# Designing a nanobody against a DUF7674 protein

The target is a DUF7674 domain-containing protein from Gemmatimonas aurantiaca.

Target sequence: MLTTAEVMSKLQSIAPGFGEYWNDPENLFRADDGSFTFHGMFVEFSHYVREEFELLDEATRVQLFQFAEECAAHRQRSDTELSNAVYTCFIENLTNEPISAQIRSYLGPKSLALFDAWDNPAGPDAA

Starting nanobody, numbered sequentially along the chain: QVQLQESGGGLVQAGGSLRLSCAASGRNVGGLIVGWFRQAPGKEREFVAAIPWIDGSTKYVDSVKGRFTISRDNSKNTVYLEMNSLKPEDTAVYYCGATDSGGARITKPSQVAYWGQGTQVTVSS

A model of the two together, with the target as the first chain:
Amino acid sequence: MLTTAEVMSKLQSIAPGFGEYWNDPENLFRADDGSFTFHGMFVEFSHYVREEFELLDEATRVQLFQFAEECAAHRQRSDTELSNAVYTCFIENLTNEPISAQIRSYLGPKSLALFDAWDNPAGPDAA
Amino acid sequence: QVQLQESGGGLVQAGGSLRLSCAASGRNVGGLIVGWFRQAPGKEREFVAAIPWIDGSTKYVDSVKGRFTISRDNSKNTVYLEMNSLKPEDTAVYYCGATDSGGARITKPSQVAYWGQGTQVTVSS
Repeated sequence: MLTTAEVMSKLQSIAPGFGEYWNDPENLFRADDGSFTFHGMFVEFSHYVREEFELLDEATRVQLFQFAEECAAHRQRSDTELSNAVYTCFIENLTNEPISAQIRSYLGPKSLALFDAWDNPAGPDAA
Repeated sequence: QVQLQESGGGLVQAGGSLRLSCAASGRNVGGLIVGWFRQAPGKEREFVAAIPWIDGSTKYVDSVKGRFTISRDNSKNTVYLEMNSLKPEDTAVYYCGATDSGGARITKPSQVAYWGQGTQVTVSS
């Protein structure tokens, strides 16, 4: 079972520029005592990816979406909070954006299925 | 696509309390961050407090910490600002604001996608 600290450490290892976003004084998802949730972490990471995706090198893009796919796959165990955060606070937040078409080719099978359900102007119910 | 409707402003004596409400409606309100800003006469609109719908974490400008509490009621899609120990310096028009979908910052007016109309809070000495 991955902890919030382990996931944060891994995200910053894959994408060191995320540290500047996470430690930004305006980031409200990091509490004053340093605590945070999977959901808040992935909202902030989605913000980083939306802003920086075009500047990330290929290796970083591949690794971050592969790691997200691994986190999403943890749904089968008591890690449902982590997988839920990846779906609702990361993958969903990357749909319907100017960069969405570029991102699609990096998604693993579980992430892609969710992404395609949401990547349309009216959401999945419109299909 | 998001409408914000403020209420609860008024006149109060120094040391008193008020509760502001911001009712949110529209598409995808659950993914937004809602915040309160204020604008005193002759000053720029400034950040007061914020709360995202997703995890309820809160942020406050230093001058209101310990006196103001931001909270939310998911069943009513409403955010509240409870203002206690009010001072004349708190006199301002208070605005509710919200991010666009996927927004992660709301500490500056330029980061706000949707504004309410504003409600006057006047604290008499």

All structures and outcomes here are computed, so each effect on binding is a plausible estimate rather than a measurement.

## G to A at position 56 and Q to E at position 111

Problem: How does the starting design, the initial baseline, respond to these mutations in CDR2 and CDR3?

Solution: The pair is predicted to be neutral, and the baseline stays. Position 56 has no stable target contact either way. Binder Q111 hydrogen-bonds to target E26, whereas E111 puts a like charge beside it, and binder K108 loses its salt bridge to E26. The contacts do not explain why this costs so little.

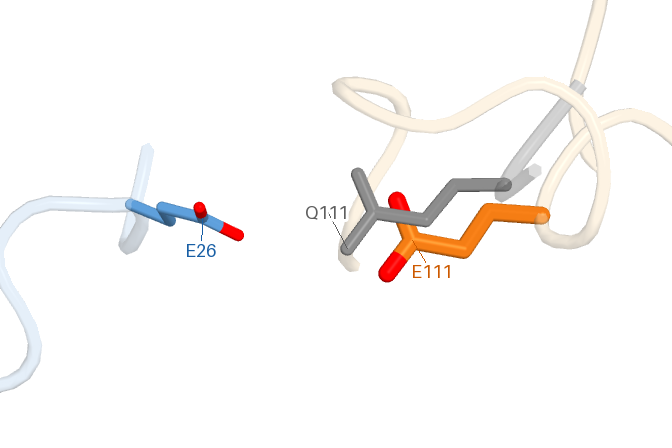
Q to E at position 111 beside target E26, with the old side chain gray, the new one orange and target residues blue. Throughout, dashed lines are the polar contacts of just the one model drawn; a bond that most other predictions lack is treated as absent in the text.

## T to Y at position 107 and Q to R at position 111

Problem: What follows from enlarging both of these CDR3 side chains?

Solution: The mutant ranks far worse and is dropped. Binder T107 and Q111 both hydrogen-bond to target E26 in the baseline, but the mutant has no reliable docked position. Crowding may outweigh arginine's attraction to glutamate, though neither mutation can be blamed individually.

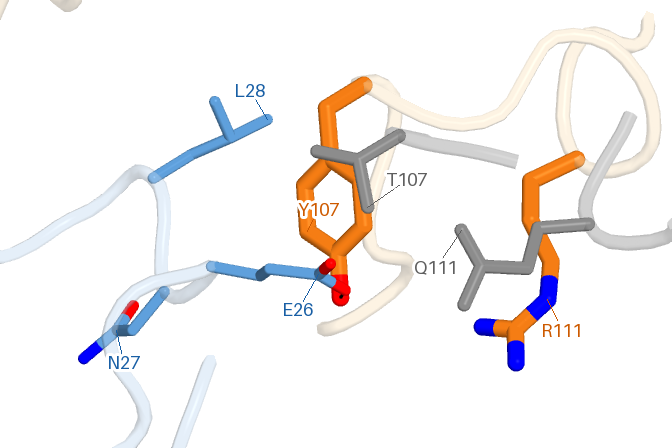
T to Y at position 107 and Q to R at position 111, with target E26, N27 and L28.

## I to V at position 33

Problem: Does trimming this CDR1 side chain matter?

Solution: The ranking hardly moves, so I33 stays. Valine rests against target L28 and F29 just as isoleucine does, suggesting that either branched hydrophobic residue can cover this patch.

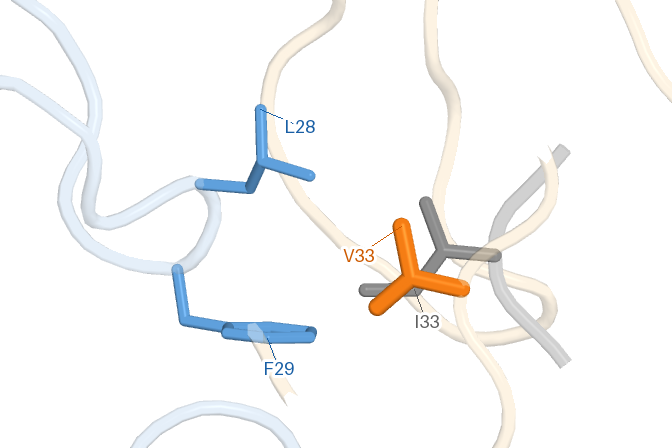
I to V at position 33, with target L28 and F29.

## G to Q at position 102

Problem: How does glutamine fare at this CDR3 position?

Solution: It is disfavored by the calculation and is not kept. Q102 preserves glycine's backbone hydrogen bond to target R50, packs against target N93 and E97, and hydrogen-bonds to the backbone of target N93 and T95. Elsewhere, binder K108 and Q111 lose their bonds to target E26, and framework K65 loses its salt bridge to target D32. Those losses may outweigh the local gains.

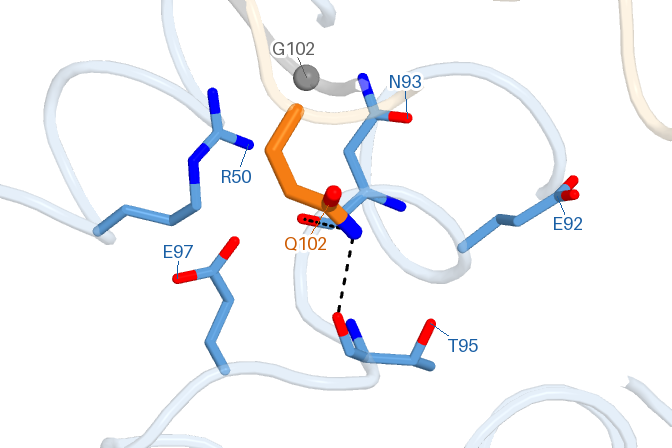
G to Q at position 102, with target R50, N93, T95 and E97.

## R to S at position 105

Problem: What happens with a small polar residue here in CDR3?

Solution: The mutant comes out far behind in the prediction and is discarded. Binder R105 forms salt bridges with target D24 and E44, hydrogen-bonds to the backbone of target Y21, and lies against target D24, E26 and N27. Serine has neither that reach nor that charge, which may be why no convincing complex emerges.

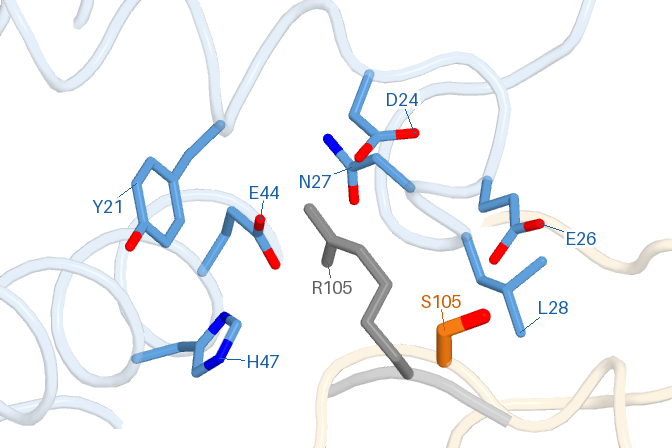
R to S at position 105, with target Y21, D24, E26, N27 and E44.

## R to I at position 105

Problem: What about a hydrophobic residue at the same position?

Solution: Isoleucine is predicted to be strongly deleterious, so R105 remains. The binder's placement again becomes uncertain. Isoleucine offers packing surface but cannot pair with target D24 and E44, so nonpolar bulk appears to be no substitute for charge.

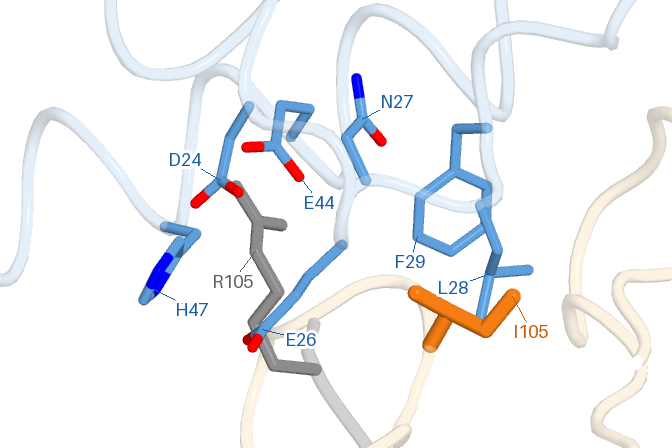
R to I at position 105, laid onto the baseline pose, with target D24, E26, N27 and E44.

## S to M at position 101 and A to P at position 104

Problem: What is the combined effect of these CDR3 mutations?

Solution: The calculation favors the pair, which enters the baseline. Binder S101 only grazes target E97, whereas M101 packs against target F29 and V43 and makes a backbone hydrogen bond to target R50. P104 keeps alanine's contact with target H47 and adds V43. Fuller hydrophobic coverage and a stiffer loop could both help, but the credit cannot be divided.

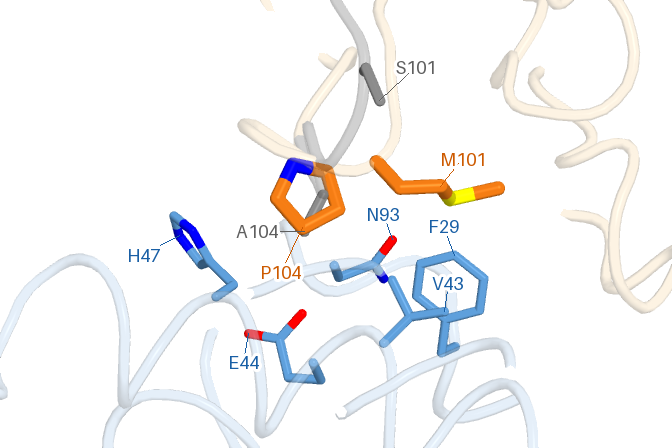
S to M at position 101 and A to P at position 104, with target F29, V43 and H47.

## A to M at position 50

Problem: How does a longer hydrophobic side chain fare at this CDR2 position?

Solution: It ranks far worse, and alanine is retained. Binder A50 touches target L28 in the baseline, while the mutant cannot be placed with confidence. There is probably too little room for methionine.

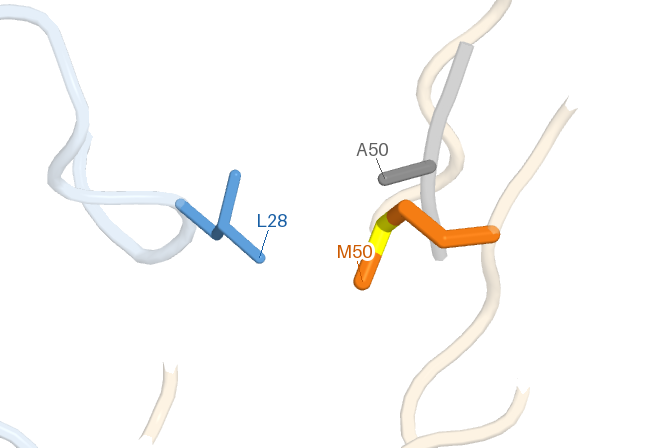
A to M at position 50, with target L28.

## T to V at position 107

Problem: Does the hydroxyl of this CDR3 threonine matter?

Solution: Removing it is predicted to be neutral, and the baseline keeps T107. Both residues pack against target E26. Valine has nearly the same shape as threonine, so fit seems to count for more than hydrogen bonding here.

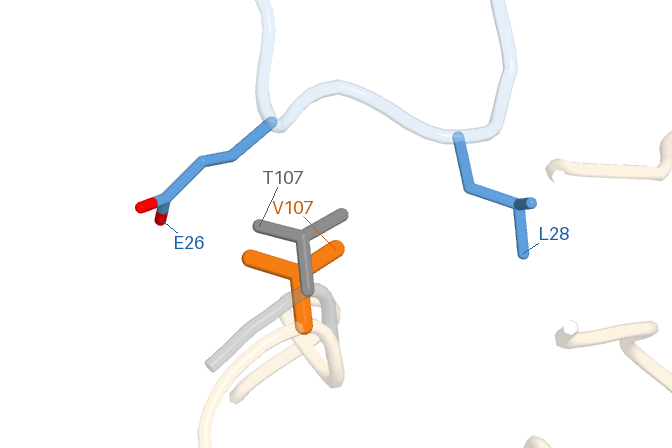
T to V at position 107, with target E26 and L28.

## R to F at position 105

Problem: How does an aromatic ring compare with this CDR3 arginine?

Solution: Phenylalanine is heavily disfavored by the calculation and is set aside. Arginine's salt bridges to target D24 and E44 become impossible, and no dependable binding mode is found. Small polar, branched and aromatic replacements all fare badly, which points to a need for positive charge on a long side chain.

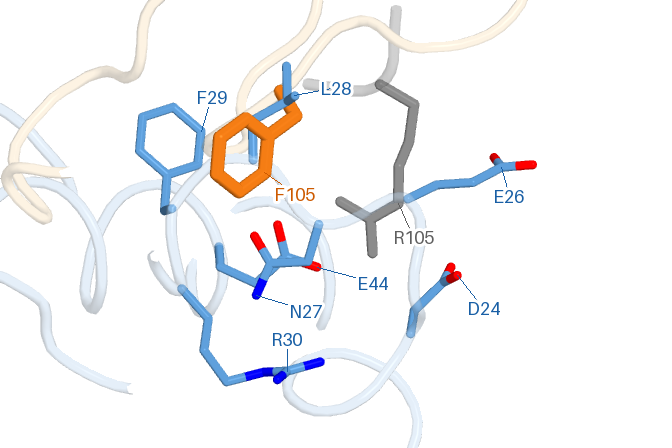
R to F at position 105, laid onto the baseline pose, with target D24, E26, N27 and E44.

## G to K at position 102

Problem: What does lysine do at this CDR3 position?

Solution: The mutant comes out far ahead in the prediction and becomes the baseline. K102 keeps the backbone hydrogen bond to target R50, lies along target R50, N93 and E97, hydrogen-bonds to the backbone of target T95, and forms a salt bridge with E97. Glutamine reaches much the same surface yet ranks worse than glycine, so charge is the likely difference, although glutamine is tested on an earlier baseline.

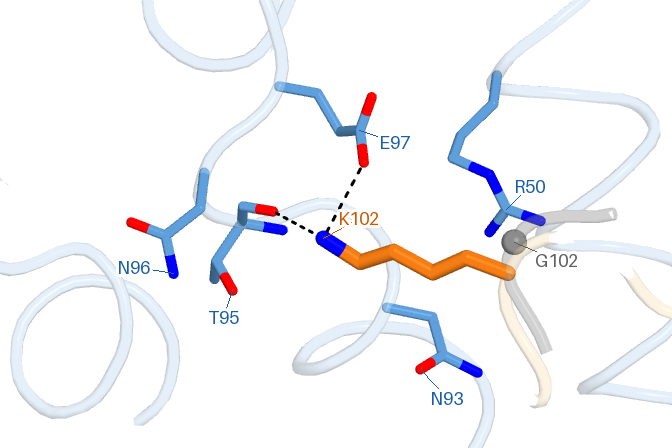
G to K at position 102, with target R50, N93, T95 and E97.

## G to R at position 31

Problem: What is the effect of arginine here in CDR1?

Solution: It is predicted to be beneficial and is carried forward. Binder G31 has no lasting target contact, but R31 forms a salt bridge with target E92 and a hydrogen bond with target N93. It seems to extend the interface to an unused acidic group while leaving existing contacts intact.

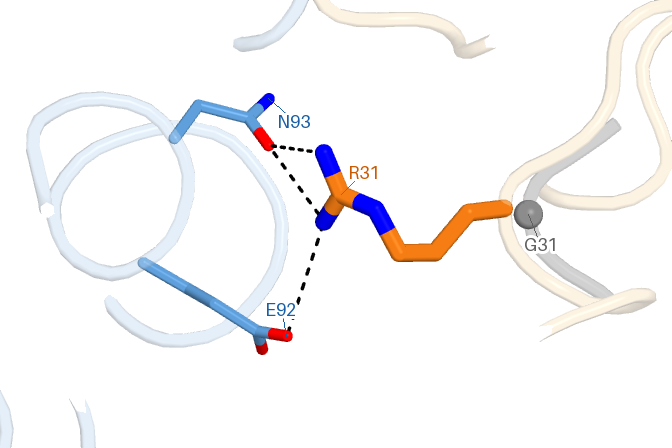
G to R at position 31, with target E92 and N93.

## K to G at position 102

Problem: With R31 present, what happens if this CDR3 position reverts to glycine?

Solution: The reversion ranks far worse, so K102 stays. The backbone hydrogen bond to target R50 survives, but the salt bridge to target E97, the hydrogen bond to target T95 and the side-chain packing vanish. Binder R31 apparently cannot make up for the lysine.

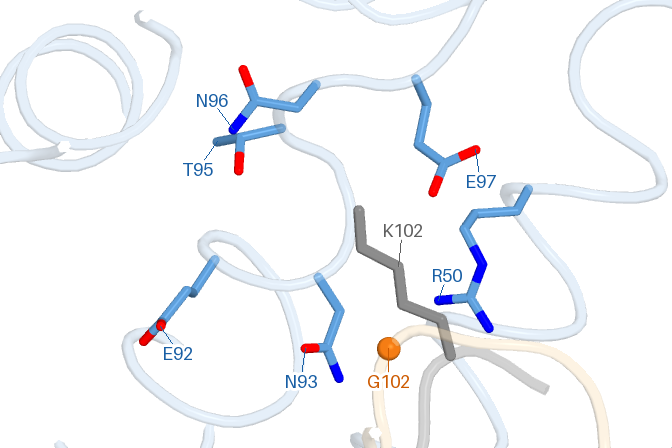
K to G at position 102, with target R50, N93, T95 and E97.

## P to R at position 52

Problem: How does arginine fare at this CDR2 position?

Solution: The mutant falls far behind in the prediction and is not adopted. Binder P52 sits against target L28 and F29, whereas R52 touches only F29. Binder I33 also loses L28, and binder K59 loses its hydrogen bond to the backbone of target P25. A long charged residue probably disrupts this hydrophobic patch, and losing proline may loosen the loop.

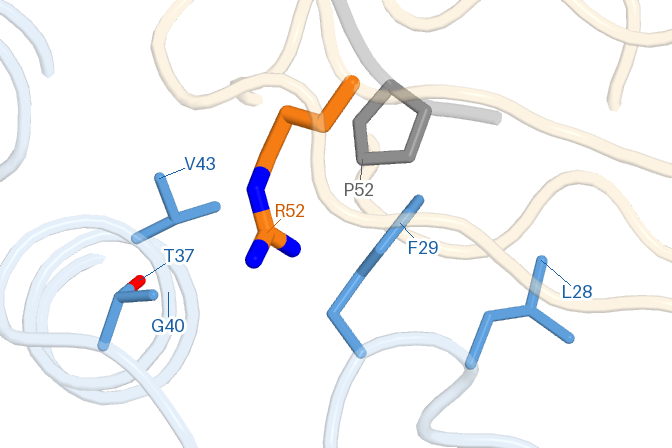
P to R at position 52, with target L28 and F29.

## S to N at position 57

Problem: What does an amide change here in CDR2?

Solution: The mutant ranks about level with the baseline, which keeps serine. S57 only brushes target L28 and F29, while N57 hydrogen-bonds to the L28 backbone and packs against target A31. Binder D55 loses its hydrogen bond to target T37 and other packing shifts, so gains and losses may cancel.

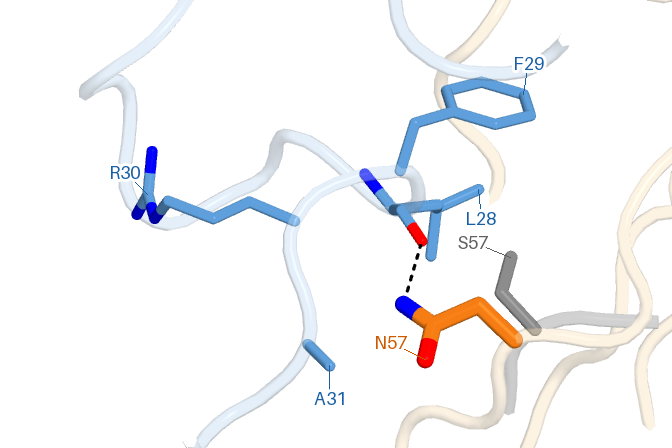
S to N at position 57, with target L28, F29 and A31.

## N to S at position 28

Problem: Does shortening this CDR1 residue have an effect?

Solution: The calculation shows no clear preference, and binder N28 remains. Neither side chain engages the target consistently, which fits the unchanged ranking.

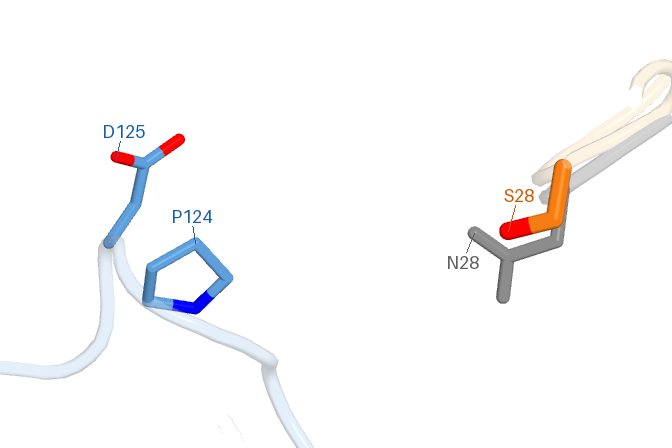
N to S at position 28, with target P124 and D125.

## M to F at position 101

Problem: How does phenylalanine compare with this CDR3 methionine?

Solution: The mutation is predicted to be neutral, so M101 stays. Both residues pack against target V43, and F101 also reaches target C89 and N93. The site seems to accept either hydrophobic shape, with no evident reward for the extra contact.

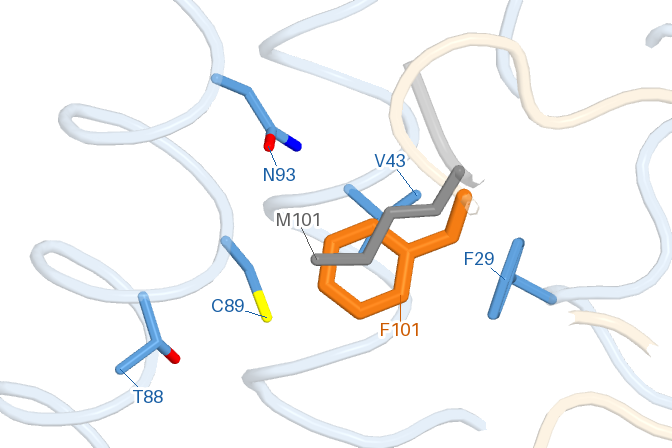
M to F at position 101, with target V43, C89 and N93.

## The final design

The best design carries G to R at position 31, S to M at position 101, G to K at position 102 and A to P at position 104. It ranks far better than the start, and its interface is predicted with confidence.

Final sequence: QVQLQESGGGLVQAGGSLRLSCAASGRNVGRLIVGWFRQAPGKEREFVAAIPWIDGSTKYVDSVKGRFTISRDNSKNTVYLEMNSLKPEDTAVYYCGATDMKGPRITKPSQVAYWGQGTQVTVSS

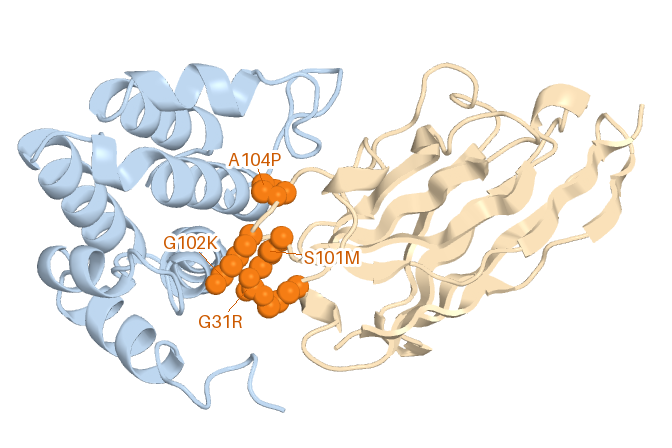
The final complex, with the target pale blue, the binder pale orange and the side chains that differ from the start as orange spheres.

## What this target wants from a binder

The predictions favor long, positively charged side chains aimed at the target's acidic groups: binder R105 at D24 and E44, K102 at E97, and R31 at E92. Binder T107, K108 and Q111 gather around target E26, where valine at 107 or glutamate at 111 is tolerated.

On the target's nonpolar surface, the calculation prefers a close hydrophobic fit. Binder I33 and P52 cover target L28 and F29, with valine also acceptable at 33. Binder M101 and P104, favored as a pair, cover target V43 and H47, and phenylalanine serves about as well at 101.

The predictions argue against an uncharged residue at binder position 105, glycine or glutamine at 102, methionine at 50, arginine at 52, and enlarging 107 and 111 together. Added contacts alone do not ensure a better ranking, and positive charge appears to help where it meets an acidic partner without disturbing the packing.